User: The target is small ribosomal subunit protein uS11 from Candidatus Hepatoplasma crinochetorum.

Target sequence: MAQAKKVTKRKKVKKNIPSAIANIHSTFNNTIITITDAKGDTICWSSAGAIGFKGAKKSTPYAAQLVAQAVTKSAIDNGVKTISIRIKGVGPGKDSALRQFQASNIEVSDIKNVTPIPHNGVKKPKKFRRR

Starting minibinder: SEELGLLIAEVSARAAREIAREEGRRRPTRAIYRRAFSRFVDYVYRLVEEAGPELADEASDLIEVFEFMTELRIEALQ

A model of the two together, with the target as the first chain:
Amino acid sequence: MAQAKKVTKRKKVKKNIPSAIANIHSTFNNTIITITDAKGDTICWSSAGAIGFKGAKKSTPYAAQLVAQAVTKSAIDNGVKTISIRIKGVGPGKDSALRQFQASNIEVSDIKNVTPIPHNGVKKPKKFRRR
Amino acid sequence: SEELGLLIAEVSARAAREIAREEGRRRPTRAIYRRAFSRFVDYVYRLVEEAGPELADEASDLIEVFEFMTELRIEALQ
Repeated sequence: MAQAKKVTKRKKVKKNIPSAIANIHSTFNNTIITITDAKGDTICWSSAGAIGFKGAKKSTPYAAQLVAQAVTKSAIDNGVKTISIRIKGVGPGKDSALRQFQASNIEVSDIKNVTPIPHNGVKKPKKFRRR
Repeated sequence: SEELGLLIAEVSARAAREIAREEGRRRPTRAIYRRAFSRFVDYVYRLVEEAGPELADEASDLIEVFEFMTELRIEALQ
């Protein structure tokens, strides 16, 4: 018990990025959260699939809560102190992910919904290229 | 899992840089990032066809994540 000197195990936090951007990609199919620096380089990420949810469960509020929790832990391990939250999408998990961030041990500096407004963006799906 | 995801992001950025270098550019353009993503998607679908449809959900998740990371890099280009 007393021999567990965890403080000296490893110094894996190499990023030292005190302020980062938490990008929440919330759709009806999935919740993906990616923490990036200002340059768009990924610091850490998680998704409902990466946590182990399958199919329709990937878009649930519960899955989104767990994704936010996982990515927050990873961000703190990388030295992140403060996040700016950007919401990209209208899926059912966005509010749960947001609430999880606000309840966590990480400072939320601002929150912006940056979901793109379609201009002519309703596209019909095409499966394969038509030869 | 977290380490695998970072590896995937690194592979994506490397592919875009390789295409840029082939075209004589110092940094990837928006179009180059989209082409690197398209090549990754084609590769993943080929693996699913060979390995079987039970991996399709995992492949779809990886493609979604990769697309999102690609769009974030494009957004940062200004």

Advisor: Every structure and binding outcome here comes from computation rather than experimental measurement.

User: True or false: compared with the starting design, D57P+M69F changes binding very little.

Advisor: False; predicted binding deteriorates sharply. In the starting binder, Asp57 forms a salt bridge with target Lys58, and Met69 rests against target Trp45. The candidate has no reliable placement on the target. Proline may distort the binder's third helix, and a rigid ring may fit poorly at 69, but the effects cannot be separated.

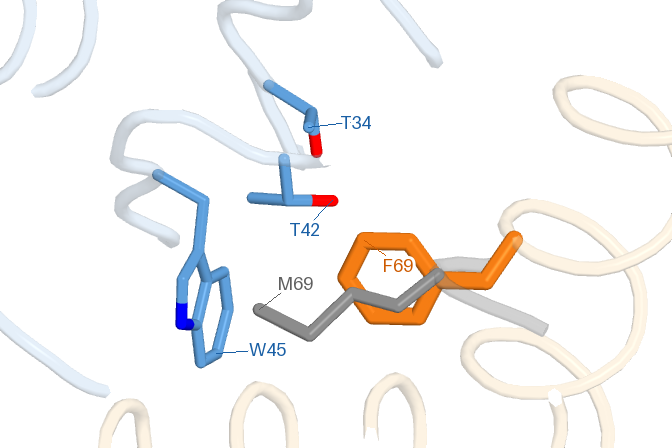
M69F near target Thr34, Thr42 and Trp45, with the old side chain gray, the new one orange and target residues blue. Here and below, any dashes link polar atoms that lie close in one sampled model; the text counts only contacts that most of the models share.

User: Suppose F68H is introduced into the binder. What happens to its binding?

Advisor: It is predicted to weaken. Binder Phe68 lies across target Asn23, His25, Ile32, Thr34 and Lys88, all on strands. Histidine keeps only His25, and binder Leu72 loses target Lys88. The smaller, more polar ring probably covers this surface less well.

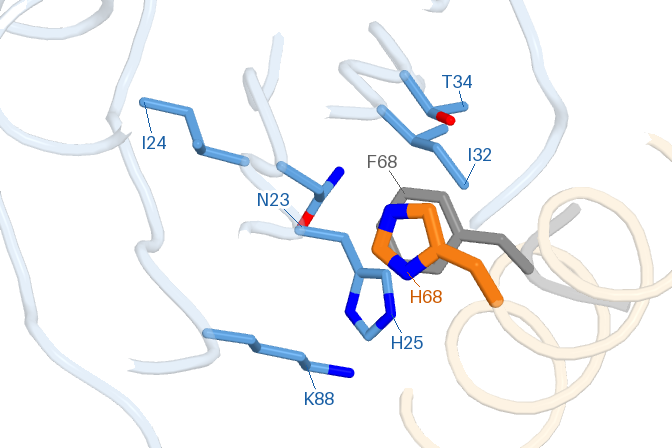
F68H beside target Asn23, His25, Ile32, Thr34 and Lys88.

User: Is binding preserved in the S1E+E58D+E75K candidate?

Advisor: No, predicted binding is reduced, and the bound arrangement is uncertain. Binder Ser1 has no stable contact to lose, but Glu58 and Glu75 form salt bridges with target Lys54 and Lys88, respectively. Aspartate shortens the reach at 58, while lysine at 75 would bring like charges together. Either could contribute.

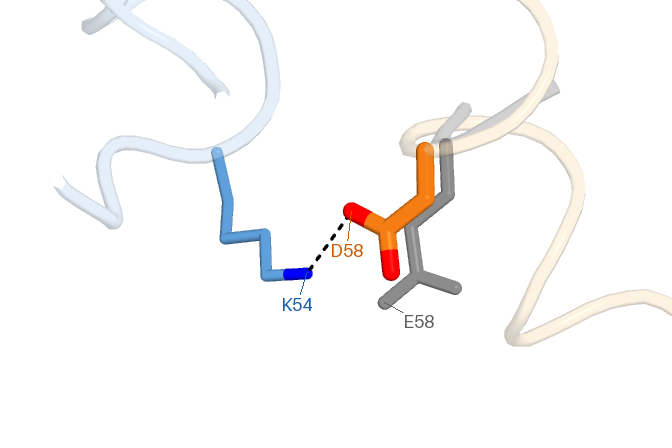
E58D beside target Lys54.

User: Explain what F68Y does to binding.

Advisor: It impairs modelled binding. Tyrosine still meets target Asn23, His25 and Lys88 but gives up Ile32 and Thr34. Binder Leu72 also loses target Lys88, although binder Leu6 gains target Trp45. The added hydroxyl may disturb how the ring and its neighbours settle.

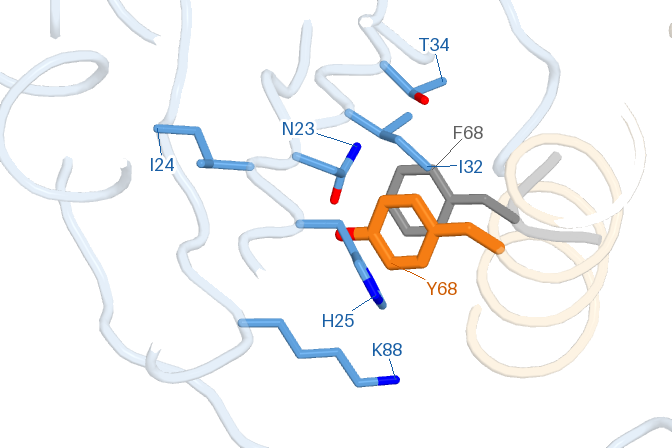
F68Y among target Asn23, His25, Ile32, Thr34 and Lys88.

User: What's A9E likely to do to binding?

Advisor: Enhance it, according to the prediction. Ala9, on the binder's first helix, makes no lasting contact, whereas glutamate lies against target Trp45. Its greater length probably lets it reach the ring. A9E is carried forward into the running best.

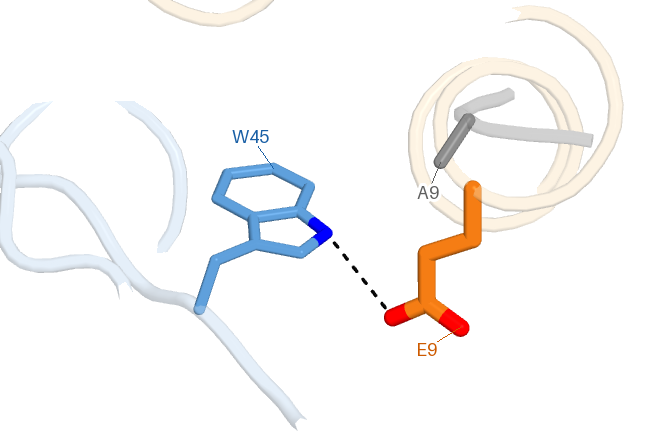
A9E beside target Trp45.

User: Tell me what M69Y does to affinity for the target.

Advisor: It greatly lowers predicted affinity. Binder Met69 sits against target Trp45, but with tyrosine no dependable complex emerges. A flexible, nonpolar chain seems to suit this space better than a bulky ring, consistent with the earlier candidate containing M69F.

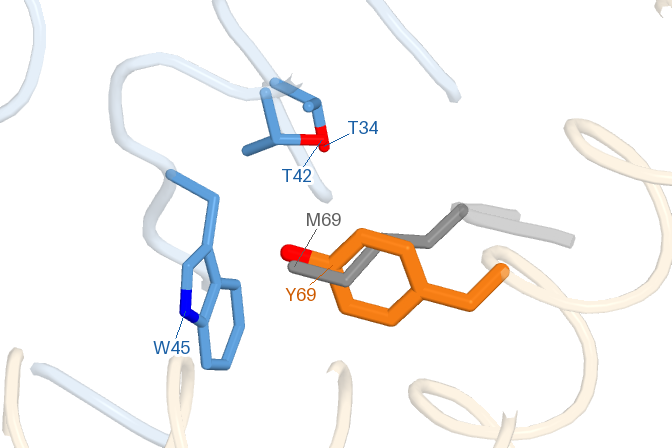
M69Y near target Thr34, Thr42 and Trp45.

User: True or false: compared with the running best, I63L+R73Q changes binding very little.

Advisor: False; predicted binding improves greatly. Binder Ile63 has no steady partner, while leucine reaches target Lys124 and Phe128. Binder Gln73 replaces arginine's salt bridge to target Asp41 with a hydrogen bond, and binder Arg17 now bridges to that aspartate. Binder Glu64 also gains target Ile32, while binder Asp57 and Asp61 lose target Lys58 and Gly49, respectively. New nonpolar packing and the rearrangement around Asp41 may both help. The changes join the running best together.

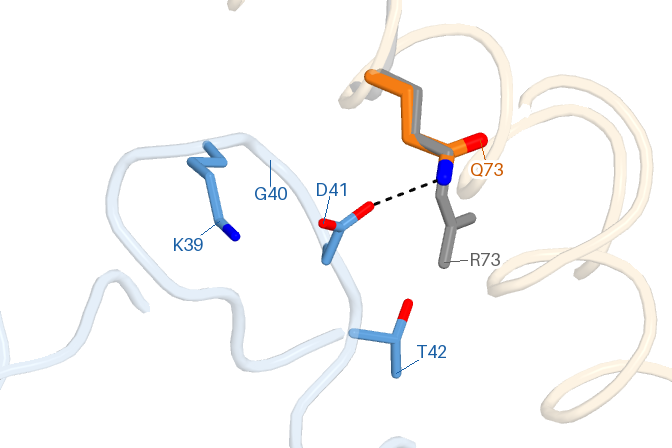
R73Q near target Lys39, Gly40, Asp41 and Thr42.

User: Suppose F37Y+A59L+S60D is introduced. What happens to binding?

Advisor: It is expected to improve. On the binder's second helix, Tyr37 keeps phenylalanine's contact with target Val122 and adds Pro125. Binder Ala59 grazes target Phe128 and Ser60 rests on it, but neither replacement holds a contact. Elsewhere, binder Asp61 regains target Gly49, and binder Thr70 meets target Val122. A closer fit to this target loop is plausible, though no single change can take the credit. All three are kept.

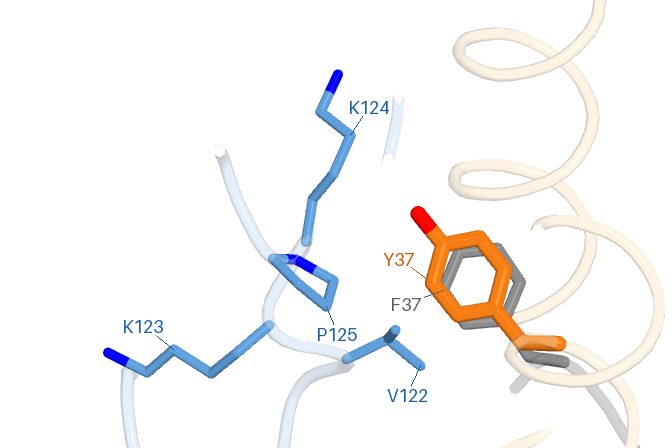
F37Y beside target Val122, Lys123, Lys124 and Pro125.

User: Is binding preserved in the R34H+F68Y candidate?

Advisor: No, predicted binding is much reduced. Binder Arg34 hydrogen-bonds to the backbone of target Gly121, whereas histidine only leans on Gly121 and Val122. Binder Tyr68 keeps phenylalanine's current partners and adds target Ile32, yet binder Leu72 again loses target Lys88. Those losses may outweigh the added packing.

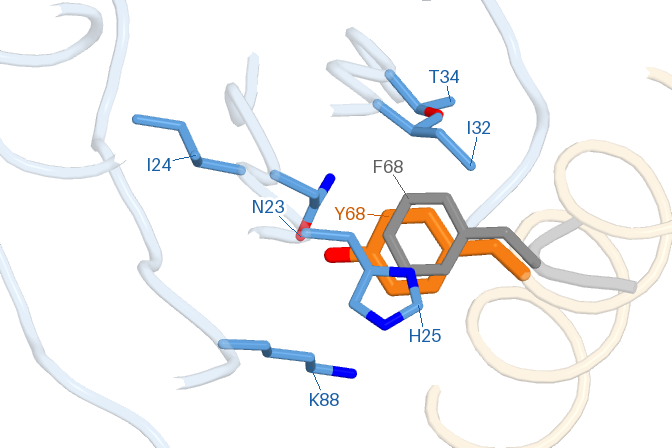
F68Y with target Asn23, His25, Ile32, Thr34 and Lys88.

User: Explain what D61M+L72S does to binding.

Advisor: It severely impairs computed binding, leaving no trustworthy placement. In the running best, binder Asp61 hydrogen-bonds to target Asn30 and Ser47, touches Gly49 and pairs with the charge of Lys58. Binder Leu72 covers target Asn23, Thr34, Thr36 and Lys88. Methionine cannot reproduce that polar network and serine lacks leucine's bulk, so both are plausible causes.

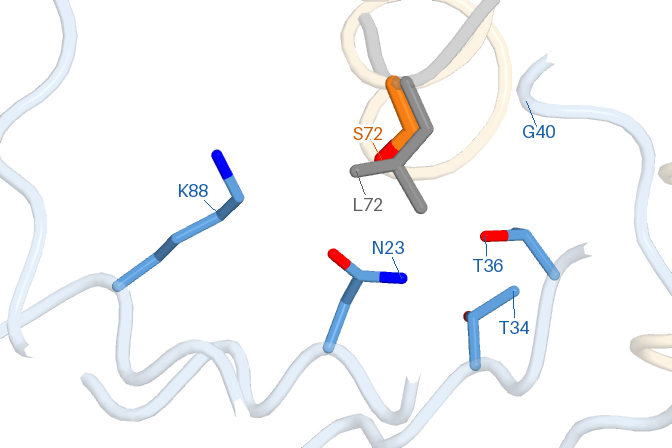
L72S, overlaid on the earlier design's pose, near target Asn23, Thr34, Thr36 and Lys88.

User: What's D61N+L72F likely to do to binding?

Advisor: Diminish it greatly, by prediction, again with no reliable complex. Asparagine can still form hydrogen bonds but lacks the charge that pairs with target Lys58. Phenylalanine may crowd leucine's place by target Asn23, Thr34 and Thr36. Which matters more is unresolved.

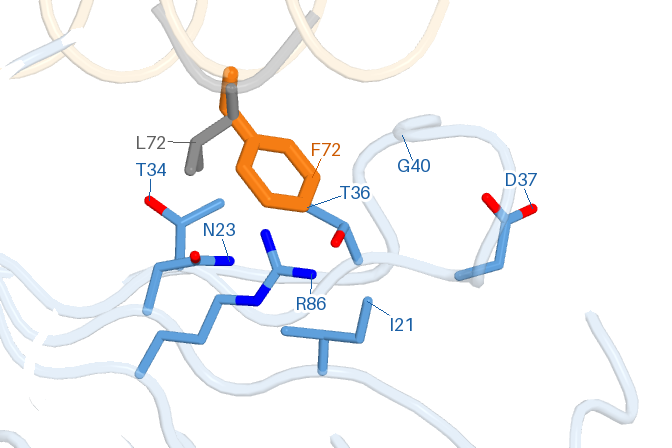
L72F near target Ile21, Asn23, Thr34, Thr36 and Arg86.

User: Tell me what R34M+F68W does to affinity.

Advisor: It lowers predicted affinity steeply. Binder Met34 touches target Gly121 and Val122 without arginine's hydrogen bond. Binder Trp68 retains target His25 but loses Asn23, Thr34 and Lys88, suggesting that the larger ring seats poorly. Binder Thr70 and Leu72 also lose target Val122 and Lys88, respectively. New contacts from binder Leu6 and Glu10 to target Arg10, and binder Leu59 to target Phe128, do not compensate.

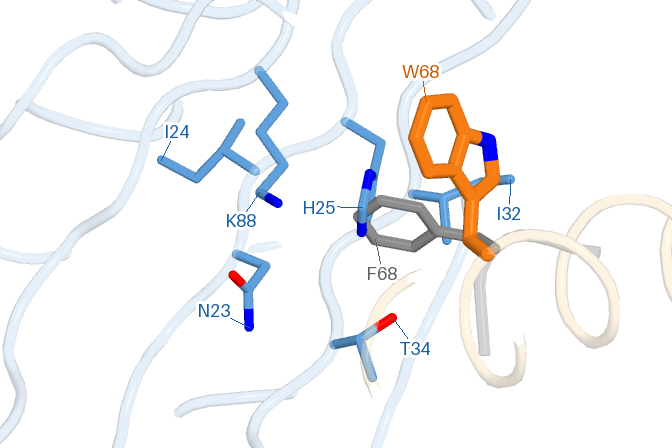
F68W beside target Asn23, His25, Ile32, Thr34 and Lys88.

User: True or false: compared with the running best, G5W+D57I changes binding very little.

Advisor: False; modelled binding deteriorates badly. Binder Gly5 only brushes target Trp45, while tryptophan settles against it. Binder position 57 has no stable contact before or after, and binder Tyr45 gains target Arg131. These contacts do not explain the decline.

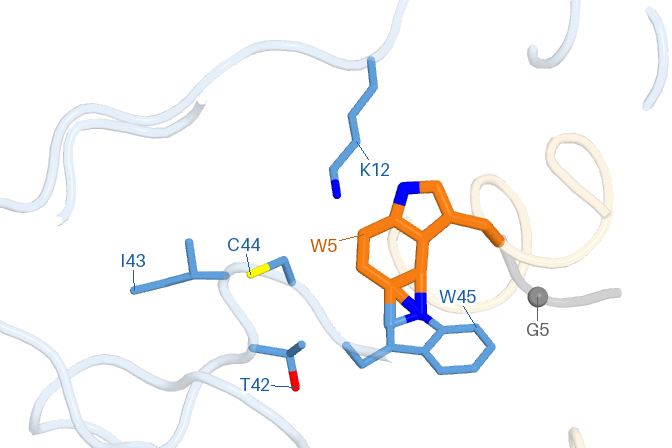
G5W near target Lys12, Thr42, Ile43, Cys44 and Trp45.

User: Suppose M69N+E71V is introduced. What happens to binding?

Advisor: It is predicted to weaken greatly. Binder Met69 lies against target Thr42 and Trp45, whereas asparagine touches and hydrogen-bonds to Thr34 instead. Binder position 71 trades target Val122 for His119. Binder Arg34 adds packing with target Gly121, but binder Glu9 loses target Trp45. Uncovering that tryptophan is a likely cost, though E71V may contribute.

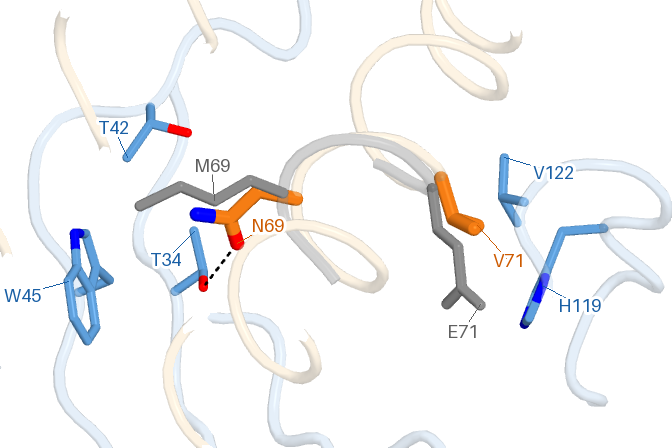
M69N+E71V with target Thr34, Thr42, Trp45, His119 and Val122.

User: Is binding preserved in the I8L candidate?

Advisor: No, it is reduced in the prediction. Both isoleucine and leucine contact target Trp45, and binder Tyr45 gains target Lys127, so the contacts offer no clear reason. The different branching may alter the fit against the ring.

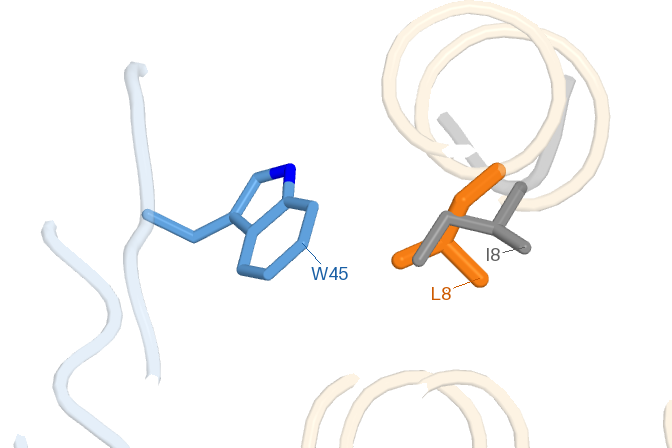
I8L beside target Trp45.

User: Explain what R17Y+A56K+F68Y does to binding.

Advisor: It strongly impairs predicted binding, and the binder shifts on the target. Binder Tyr17 offers target Asp41 a hydrogen bond in place of a salt bridge, while binder position 56 remains without a steady partner. Binder Tyr68 touches target His25 and Ile32 but loses Asn23, Thr34 and Lys88. Binder Tyr37 and Thr70 both leave target Val122, and binder Tyr45 leaves target Phe128. The shift may spread the damage across the interface.

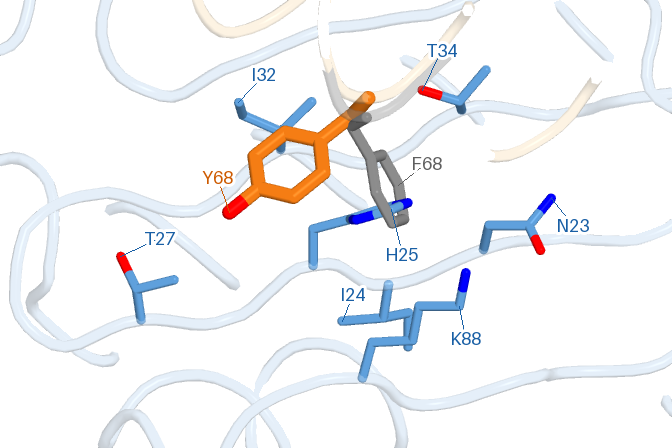
F68Y near target Asn23, His25, Thr27, Ile32, Thr34 and Lys88.

User: What's F68D+Q73N likely to do to binding?

Advisor: A large drop is predicted, with no convincing bound arrangement. Aspartate puts a small, charged group where binder Phe68 covers the target's strands, and asparagine may be too short to keep binder Gln73's hydrogen bond to target Asp41. The earlier changes at 68 make the lost ring a suspect, but this pair does not isolate it.

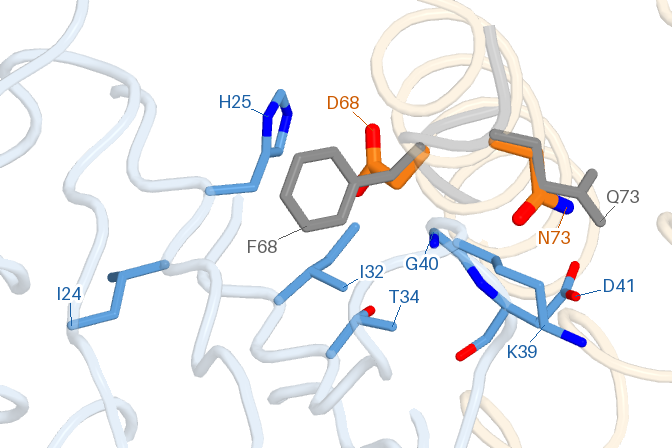
F68D+Q73N, overlaid on the earlier design's pose, near target His25, Ile32, Thr34 and Asp41.

User: Which design comes out best, and what does this target want from a binder?

Advisor: The best carries A9E+F37Y+A59L+S60D+I63L+R73Q. It is predicted to bind far better than the start, with a confidently modelled interface.

Final sequence: SEELGLLIEEVSARAAREIAREEGRRRPTRAIYRRAYSRFVDYVYRLVEEAGPELADELDDLLEVFEFMTELQIEALQ

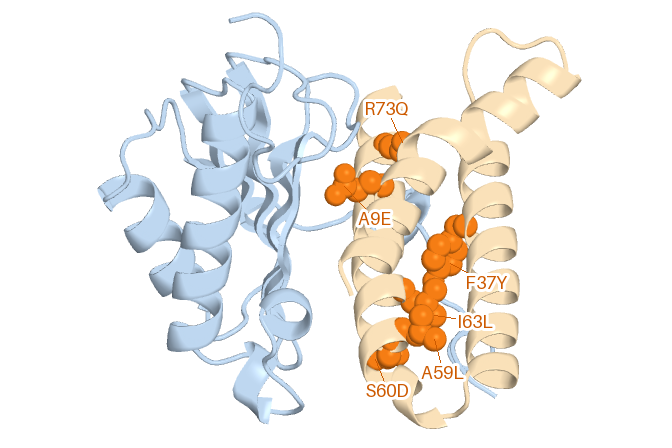
The whole final complex, with the target pale blue, the binder pale orange and side chains that differ from the start as orange spheres.

The predictions favor an interface built on the binder's third helix, with Phe68 and Leu72 covering the target strands around Asn23, Thr34 and Lys88. They also favor surrounding target Trp45 with the binder's nonpolar Ile8, Leu62, Val65 and Met69, plus Glu9, which hydrogen-bonds to it in the final model. Single changes give the clearest support: phenylalanine at 68, methionine at 69, isoleucine at 8 and glutamate at 9.

Around that core, the preferred design supplies complementary polar groups. Binder Asp61 meets target Asn30, Ser47 and Lys58, binder Glu75 pairs with target Lys88, and binder Arg17 and Gln73 share target Asp41. Binder Arg34, Tyr37 and Glu67 hold the target loop from Gly121 to Pro125. Support here comes from contacts or combined changes, so individual contributions are less certain. Binder Leu59, Asp60 and Leu63 arrive in improved candidates but have no steady contact in the final model.

The predictions argue against replacing binder Phe68 even with another aromatic residue, putting a ring at 69, or swapping Ile8 for leucine. More tentatively, they favor keeping the negative charges at binder positions 61 and 75, the arginines at 17 and 34, and a leucine-sized side chain at 72.